# Side-chain requirements of a minibinder for a KEOPS complex subunit

An exposed strand edge beside a helical surface poses a mixed chemical problem: a binder must satisfy backbone hydrogen bonds, cover nonpolar side chains and accommodate the acidic groups around them. Here the site belongs to a KEOPS complex subunit from the TACK group of archaea.

Target sequence: MRIEAEITLTCDNEKEAEAISMAVSPDNLVTPKELIIETRIMDSNVITLIEYQGEKIATFISTMDDLLDCISTAERAISVINKSMHF

Starting binder, 71 residues: MKRTITIRVDDEIRIPIEADGESPEDVLRLVRRALEWAEALMAELSDDARVVIRVIQEDDGSISIEVEDLN

Modelled complex:
């Protein structure tokens, strides 16, 4: 089966978009051979394209889980920086 | 952060998900539930079926699934 996903994240600013884009880079993800992942930035949007060709939908779900975890981690890190008055 | 997710399975199933204000964990719950339904439907769909699965998080935190046949 073939699964195609487009994930668009609308960020508050380009700095946040850059941070999230780095977190979801293929270099930071476990990418099974059945998957092709590409991430690009357009203004303050992060666009990730995933193409899966395989027999097990669970493989795709696991990749989505990893991706969303990376986004969550990056978002929390950015939130911490914005709240702390750098000392 | 607004998240727009569009998933297509074999050009038969489309899963549009739009999350604004939801946590990443809640977004994953929507995606997982929709793909579980898609997997079950794939076993029953004909070759030329066109279906949209909509996933809705209710006020009580439960997830509702709506399936629309586009044929």
């Amino acid at each position: 089966m073939r699964i195609e996903a487009e994930i668009t994240l609308t960020c508050d600013n380009e700095k946040e978009a850059e941070a999230i884009s780095m977190a979801v880079s293929p270099d930071n993800l476990v990418t099974p051979k059945e998957l092709i992942i590409e991430t690009r930035i357009m203004d303050s949007n992060v666009i990730t394209l995933i193409e899966y060709q395989g027999e097990k939908i669970a493989t795709f779900i696991s990749t989505m889980d990893d991706l969303l975890d990376c986004i969550s981690t990056a978002e929390r890190a950015i939130s911490v920086i914005n709240k702390s008055m750098h000392f | 952060m607004k998240r727009t997710i569009t998933i297509r399975v074999d050009d038969e199933i489309r899963i549009p998900i739009e999350a604004d204000g939801e946590s990443p964990e809640d977004v994953l719950r929507l995606v997982r539930r929709a793909l579980e339904w898609a997997e079950a439907l794939m076993a029953e769909l004909s070759d030329d079926a066109r279906v949209v699965i909509r996933v809705i998080q209710e006020d009580d935190g439960s997830i509702s699934i709506e399936v629309e046949d586009l044929n």

The binder's first strand pairs with the target's strand edge, and its first helix lies along the target's helical face. Each variant is made from, and compared with, the best design so far, called the reference. All structures and binding effects are model predictions, and experiments might show otherwise.

## The inner strand face and the adjoining helix

Predicted affinity after R3W stands above that of the starting design. Binder Arg3 touches target Leu9 and forms a salt bridge with Glu75. Tryptophan gives up that bridge but reaches target Ile7, Leu9, Leu68 and Ile71, suggesting that covering the nonpolar seam between strand and helix is worth more than the charge pair. This variant becomes the reference.

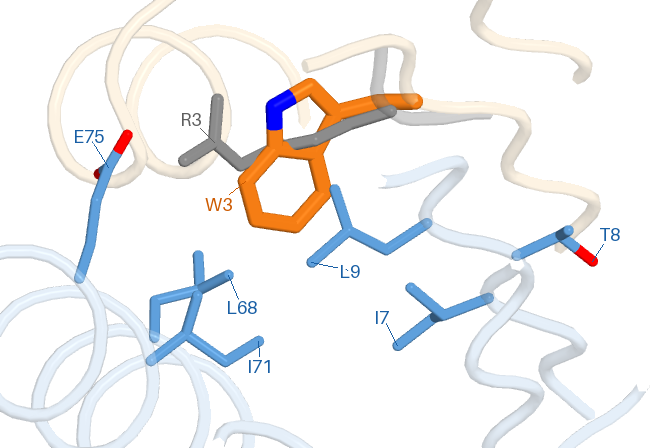
R3W beside target Ile7, Thr8, Leu9, Leu68, Ile71 and Glu75, with the old side chain gray, the new one orange and target residues blue. Only one of the repeated predictions is pictured each time, with dashes for its possible hydrogen bonds; the text counts only contacts that most of the models share.

If V9S/R32M/E39A is applied, predicted binding drops sharply. In the reference, binder Val9 rests on target Ile3, Arg32 grazes target Ile61, and Glu39 meets target Ile57. The variant cannot be placed reliably on the target. Lost packing at positions 9 and 39 is a plausible cause, but no edit is isolated.

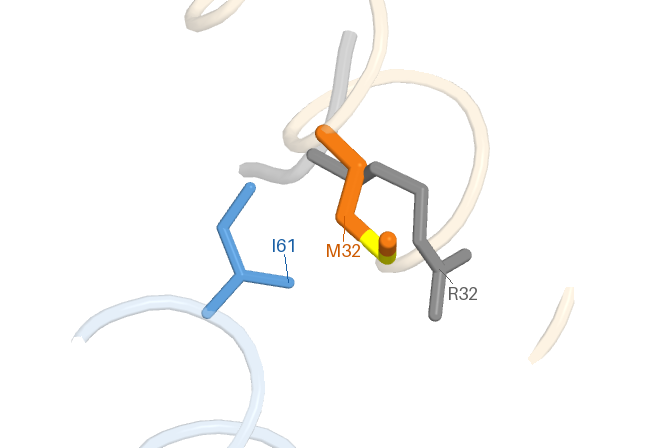
R32M near target Ile61, with the variant laid onto the reference pose.

Upon T6N/E25Q/L28K, the complex is predicted to form more readily. Binder Asn6 keeps the backbone pairing with target Glu6. Glu25 has no steady partner, whereas Gln25 hydrogen-bonds to target Asp69 and Ser72. Lys28 loses leucine's contact with target Met64, still lies against Asp65 and Leu68, and adds a salt bridge to Asp69. Removing an acid and adding a base probably suits this acidic surface. All three edits are carried forward.

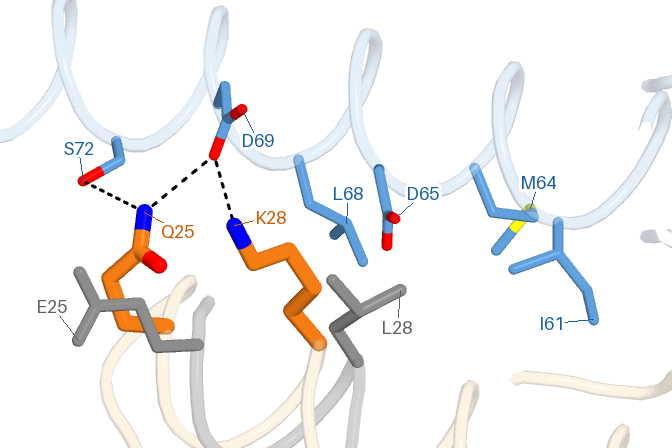
L28K and E25Q facing target Ile61, Met64, Asp65, Leu68, Asp69 and Ser72.

## The paired strand and the amino terminus

With T4V/R8V/E39D introduced, computed affinity holds about steady, and the reference is unchanged. The new valines preserve backbone hydrogen bonds to target Thr8 and Glu4, and binder Asp39 still touches target Ile57. The salt bridge from binder Arg8 to target Glu4 disappears, so it seems dispensable.

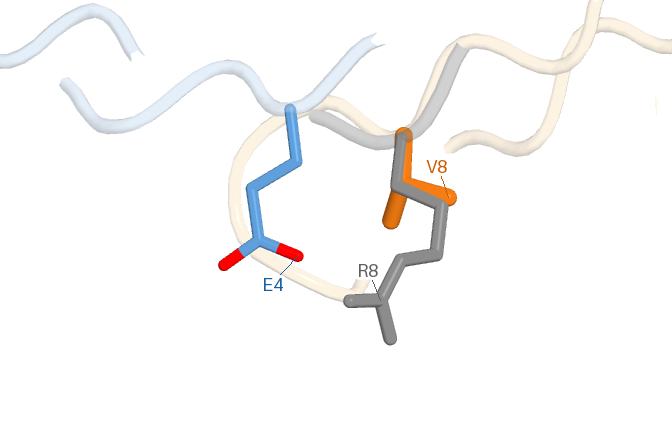
R8V opposite target Glu4.

Modelled affinity after I7T/D10L/E39L stands far below that of the reference. Before the edits, binder Ile7 contacts target Phe60, Asp10 engages target Met1 and Arg2, and Glu39 touches target Ile57. No dependable binding geometry emerges afterwards. A hydroxyl may fit poorly beside the phenyl ring, although the other edits could contribute.

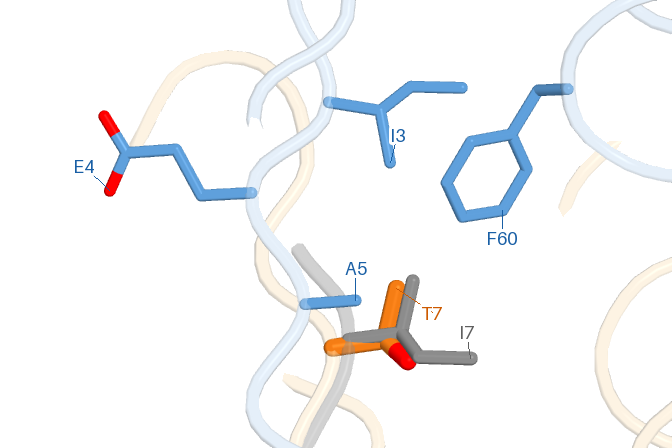
I7T among target Ile3, Glu4, Ala5 and Phe60.

If M1Q/T4V/R8G is applied, binding is expected to go up. Like methionine, binder Gln1 lies against target Leu9, but its amide also hydrogen-bonds to target Glu75. Binder Val4 and Gly8 maintain the strand pairing, without the salt bridge to target Glu4. The new hydrogen bond may explain the gain, though it is not tested alone. This variant is the new reference.

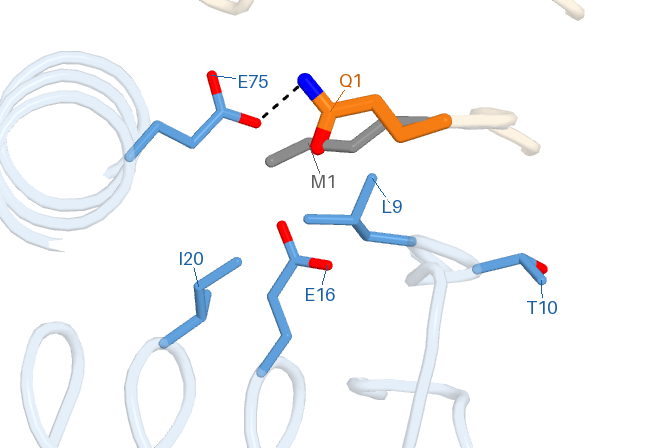
M1Q near target Leu9, Thr10, Glu16, Ile20 and Glu75.

Upon K2R, the modelled complex forms about as readily as before. Either residue binds target Thr10 through the backbone, so exchanging one basic side chain for another has little apparent leverage. The binder keeps Lys2.

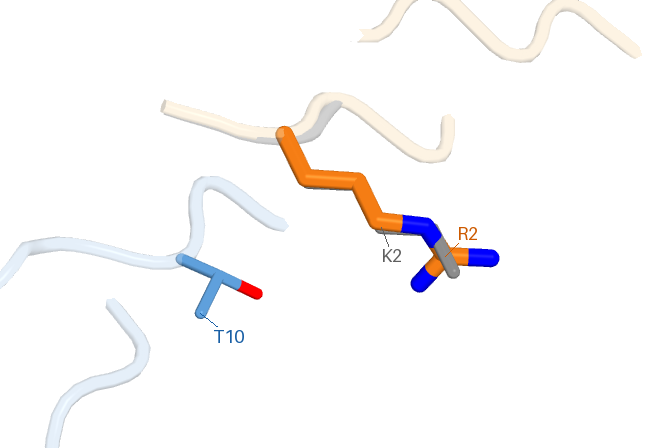
K2R opposite target Thr10.

With Q1N/I7A/K28P introduced, predicted affinity falls. Binder Asn1 leaves target Leu9, keeps a hydrogen bond to Glu75, and adds others to Glu16 and the Asp12 backbone. Binder Ala7 touches target Ala5 instead of Phe60. Pro28 retains target Leu68 but loses Asp65 and the Asp69 salt bridge, and binder Gln25 also releases Asp69. These losses, with proline's tendency to distort helices, probably outweigh the new bonds.

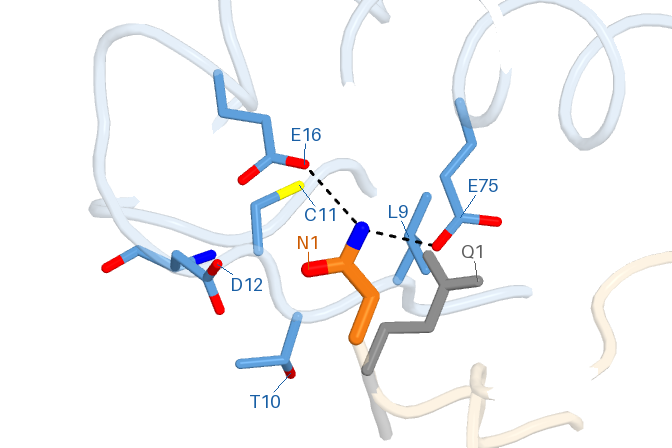
Q1N near target Leu9, Thr10, Cys11, Asp12, Glu16 and Glu75.

Computed affinity after K2D/V4P/K28Q lies far below that of the reference, and the bound arrangement is uncertain. In the reference, binder Lys2 and Val4 pair with the backbone of target Thr10 and Thr8. Proline lacks the amide hydrogen used in such pairing, and Gln28 cannot form a salt bridge with target Asp69. Either effect could matter, as could the acid added at position 2.

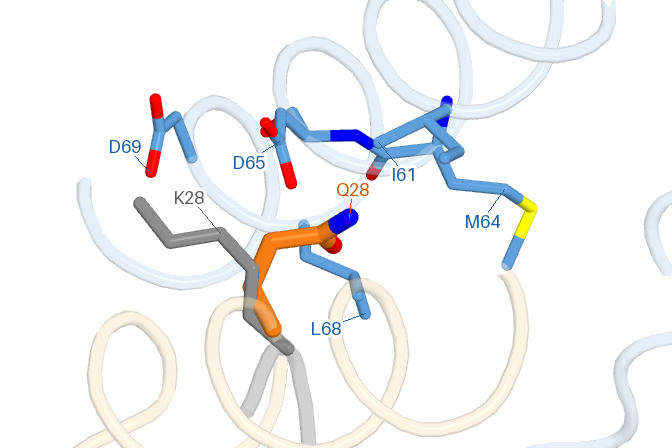
K28Q, laid onto the reference pose, near target Ile61, Met64, Asp65, Leu68 and Asp69.

If N6L/I7R/E39K is applied, predicted binding goes down steeply. The original residues meet target Glu6, Phe60 and Ile57, respectively, but the variant has no trustworthy placement. A charge at binder position 7, against the nonpolar target Phe60, is one likely liability.

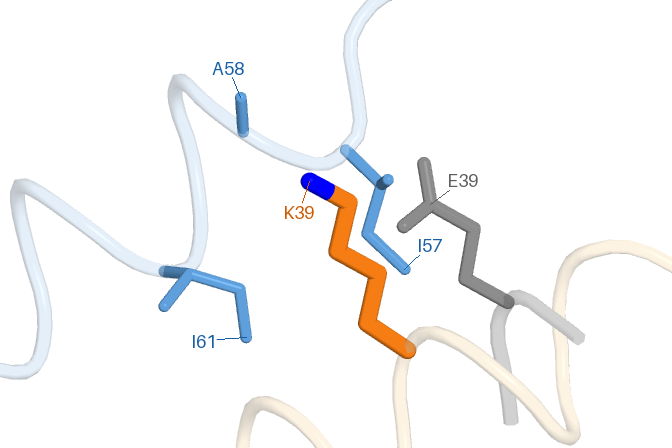
E39K near target Ile57, Ala58 and Ile61.

Upon G8V, the complex is predicted to form about as readily, and Gly8 stays in the binder. Both residues make the same backbone contact with target Glu4, which suggests that the side chain here matters little.

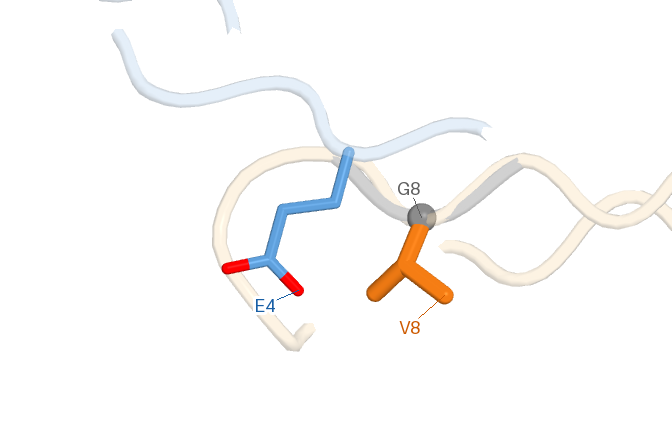
G8V opposite target Glu4.

## The loop after the strand and the helical face

With K2V/D10L/V27L introduced, modelled affinity falls. Binder Val2 still pairs with target Thr10, and Leu27 still touches target Leu68. Leu10 keeps the contact with target Met1 and the pairing with Arg2, but lacks aspartate's side-chain hydrogen bond to that backbone. Binder Pro24 also parts from target Ile71 and Glu75, and Gln25 from target Asp69, perhaps because the larger Leu27 shifts the helix.

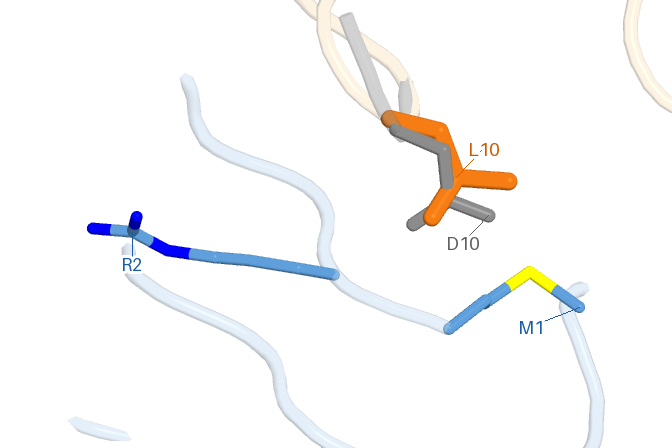
D10L beside target Met1 and Arg2.

Predicted affinity after V4K/I7V/D10E stands roughly level with that of the reference, which is retained. Binder Lys4 pairs with target Thr8, Val7 still reaches target Phe60, and Glu10 preserves the hydrogen bonding to target Arg2. The conservative edits at 7 and 10 apparently keep the useful chemistry, while extra packing against target Met1 and Arg2 brings no clear benefit.

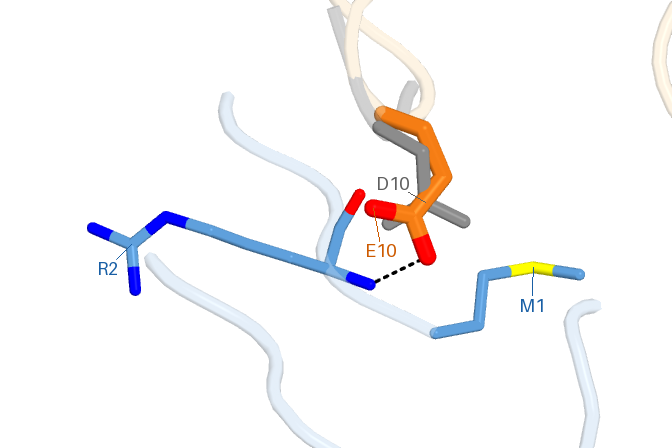
D10E beside target Met1 and Arg2.

If V9N/K28R/A38E is applied, binding is expected to weaken greatly, and no reliable complex is obtained. In the reference, binder Val9 covers target Ile3, Lys28 pairs with target Asp69, and Ala38 just brushes target Ile57. Polar groups at 9 and 38 may be costly beside these isoleucines, but their effects cannot be separated from that of Arg28.

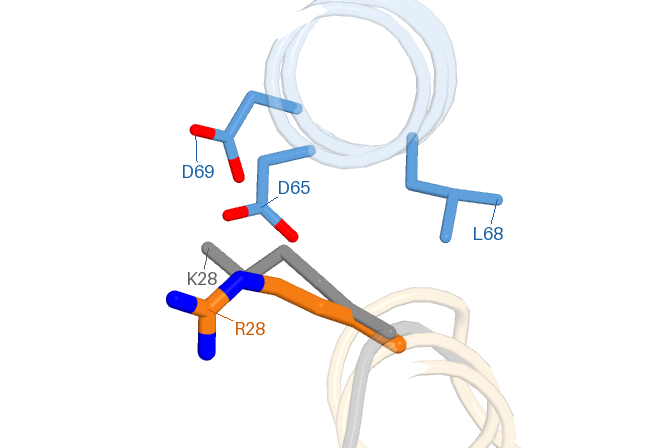
K28R facing target Asp65, Leu68 and Asp69.

Upon I7H/D10S/K28Y, the modelled complex forms far less readily, with its geometry unresolved. Histidine puts a polar ring where binder Ile7 meets target Phe60, serine shortens the side chain that reaches target Arg2, and tyrosine removes the charge facing target Asp69. Any of these could contribute.

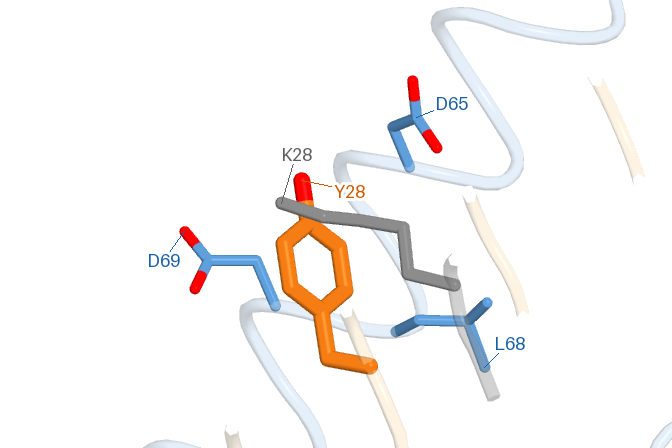
K28Y facing target Asp65, Leu68 and Asp69.

With G8V/D10L/P24R introduced, computed affinity falls sharply. Binder Pro24 sits against target Ile71, Ser72 and Glu75. Arg24 keeps only Ser72 of these and bridges to target Asp69, but approaches the like charge of target Arg76, while binder Gln25 loses Asp69. Strand pairing persists, although Leu10 again lacks the side-chain bond to target Arg2. Since G8V alone is about neutral, the other edits probably account for the loss.

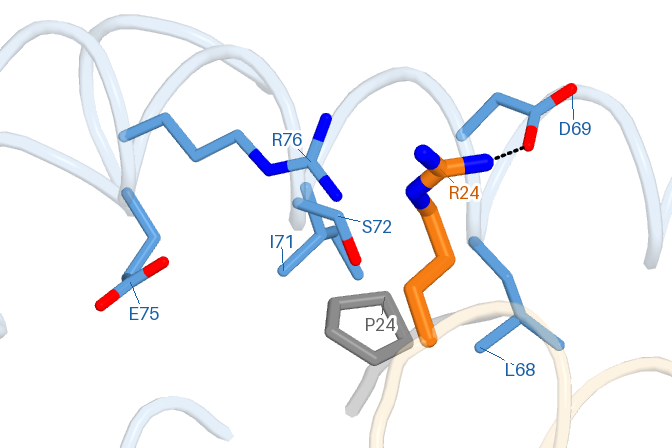
P24R among target Leu68, Asp69, Ile71, Ser72, Glu75 and Arg76.

Predicted affinity after D10E/K28R/L35R stands far below that of the reference. Binder Glu10 preserves the loop contacts, and Arg28 keeps the bridge to target Asp69 but leaves Leu68. Binder Gln25 again loses its hydrogen bond. Whereas Leu35 spans target Ile57, Phe60 and Ile61, Arg35 touches only Ile61. A charge on this nonpolar patch is a plausible cause, although Arg28 may share the responsibility.

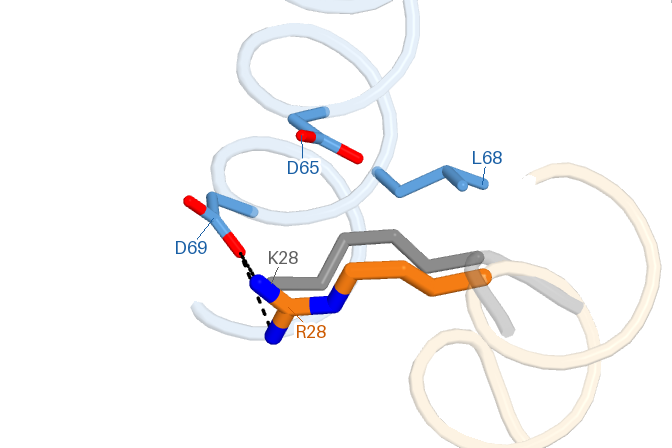
K28R near target Asp65, Leu68 and Asp69.

## The interface as a whole

The best design carries M1Q/R3W/T4V/T6N/R8G/E25Q/L28K. It is predicted to bind far better than the starting design, through a confidently modelled interface.

Final sequence: QKWVINIGVDDEIRIPIEADGESPQDVKRLVRRALEWAEALMAELSDDARVVIRVIQEDDGSISIEVEDLN

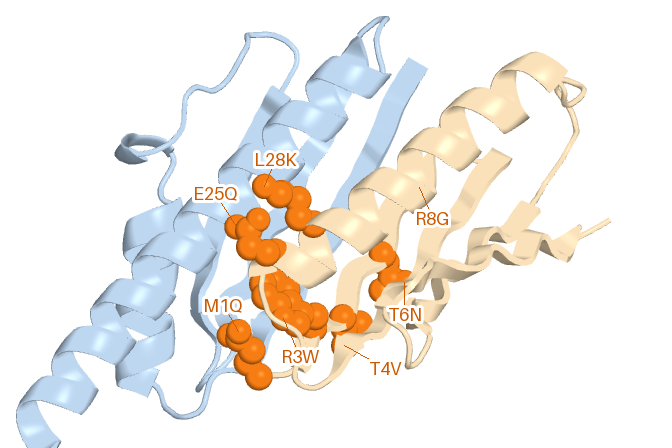
The final complex, with the target pale blue, the binder pale orange and side chains that differ from the start as orange spheres.

The predictions favor a binder strand paired continuously with the target from Arg2 to Thr10. Its inward side chains should be nonpolar: tryptophan at 3 in the seam, isoleucine at 5, isoleucine or valine at 7 against target Phe60, and valine at 9 against target Ile3. Binder positions 2, 4, 6 and 8 act mainly through the backbone and accept some variety. At the ends, the models favor glutamine at 1 for target Glu75 and an acid at 10 for the target Arg2 backbone.

On the binder helix, the favored arrangement is compact Pro24, Gln25 and Lys28 directed at target Asp69, and nonpolar Val27, Val31 and Leu35 over the hydrophobic surface from target Leu68 to Ile57. The predictions argue against proline at 4 or 28, polar or undersized residues at 7 and 9, leucine at 10, and arginine at 24, 28 or 35. Each of these cautions comes from variants with several edits, so the cost of any single one remains an inference.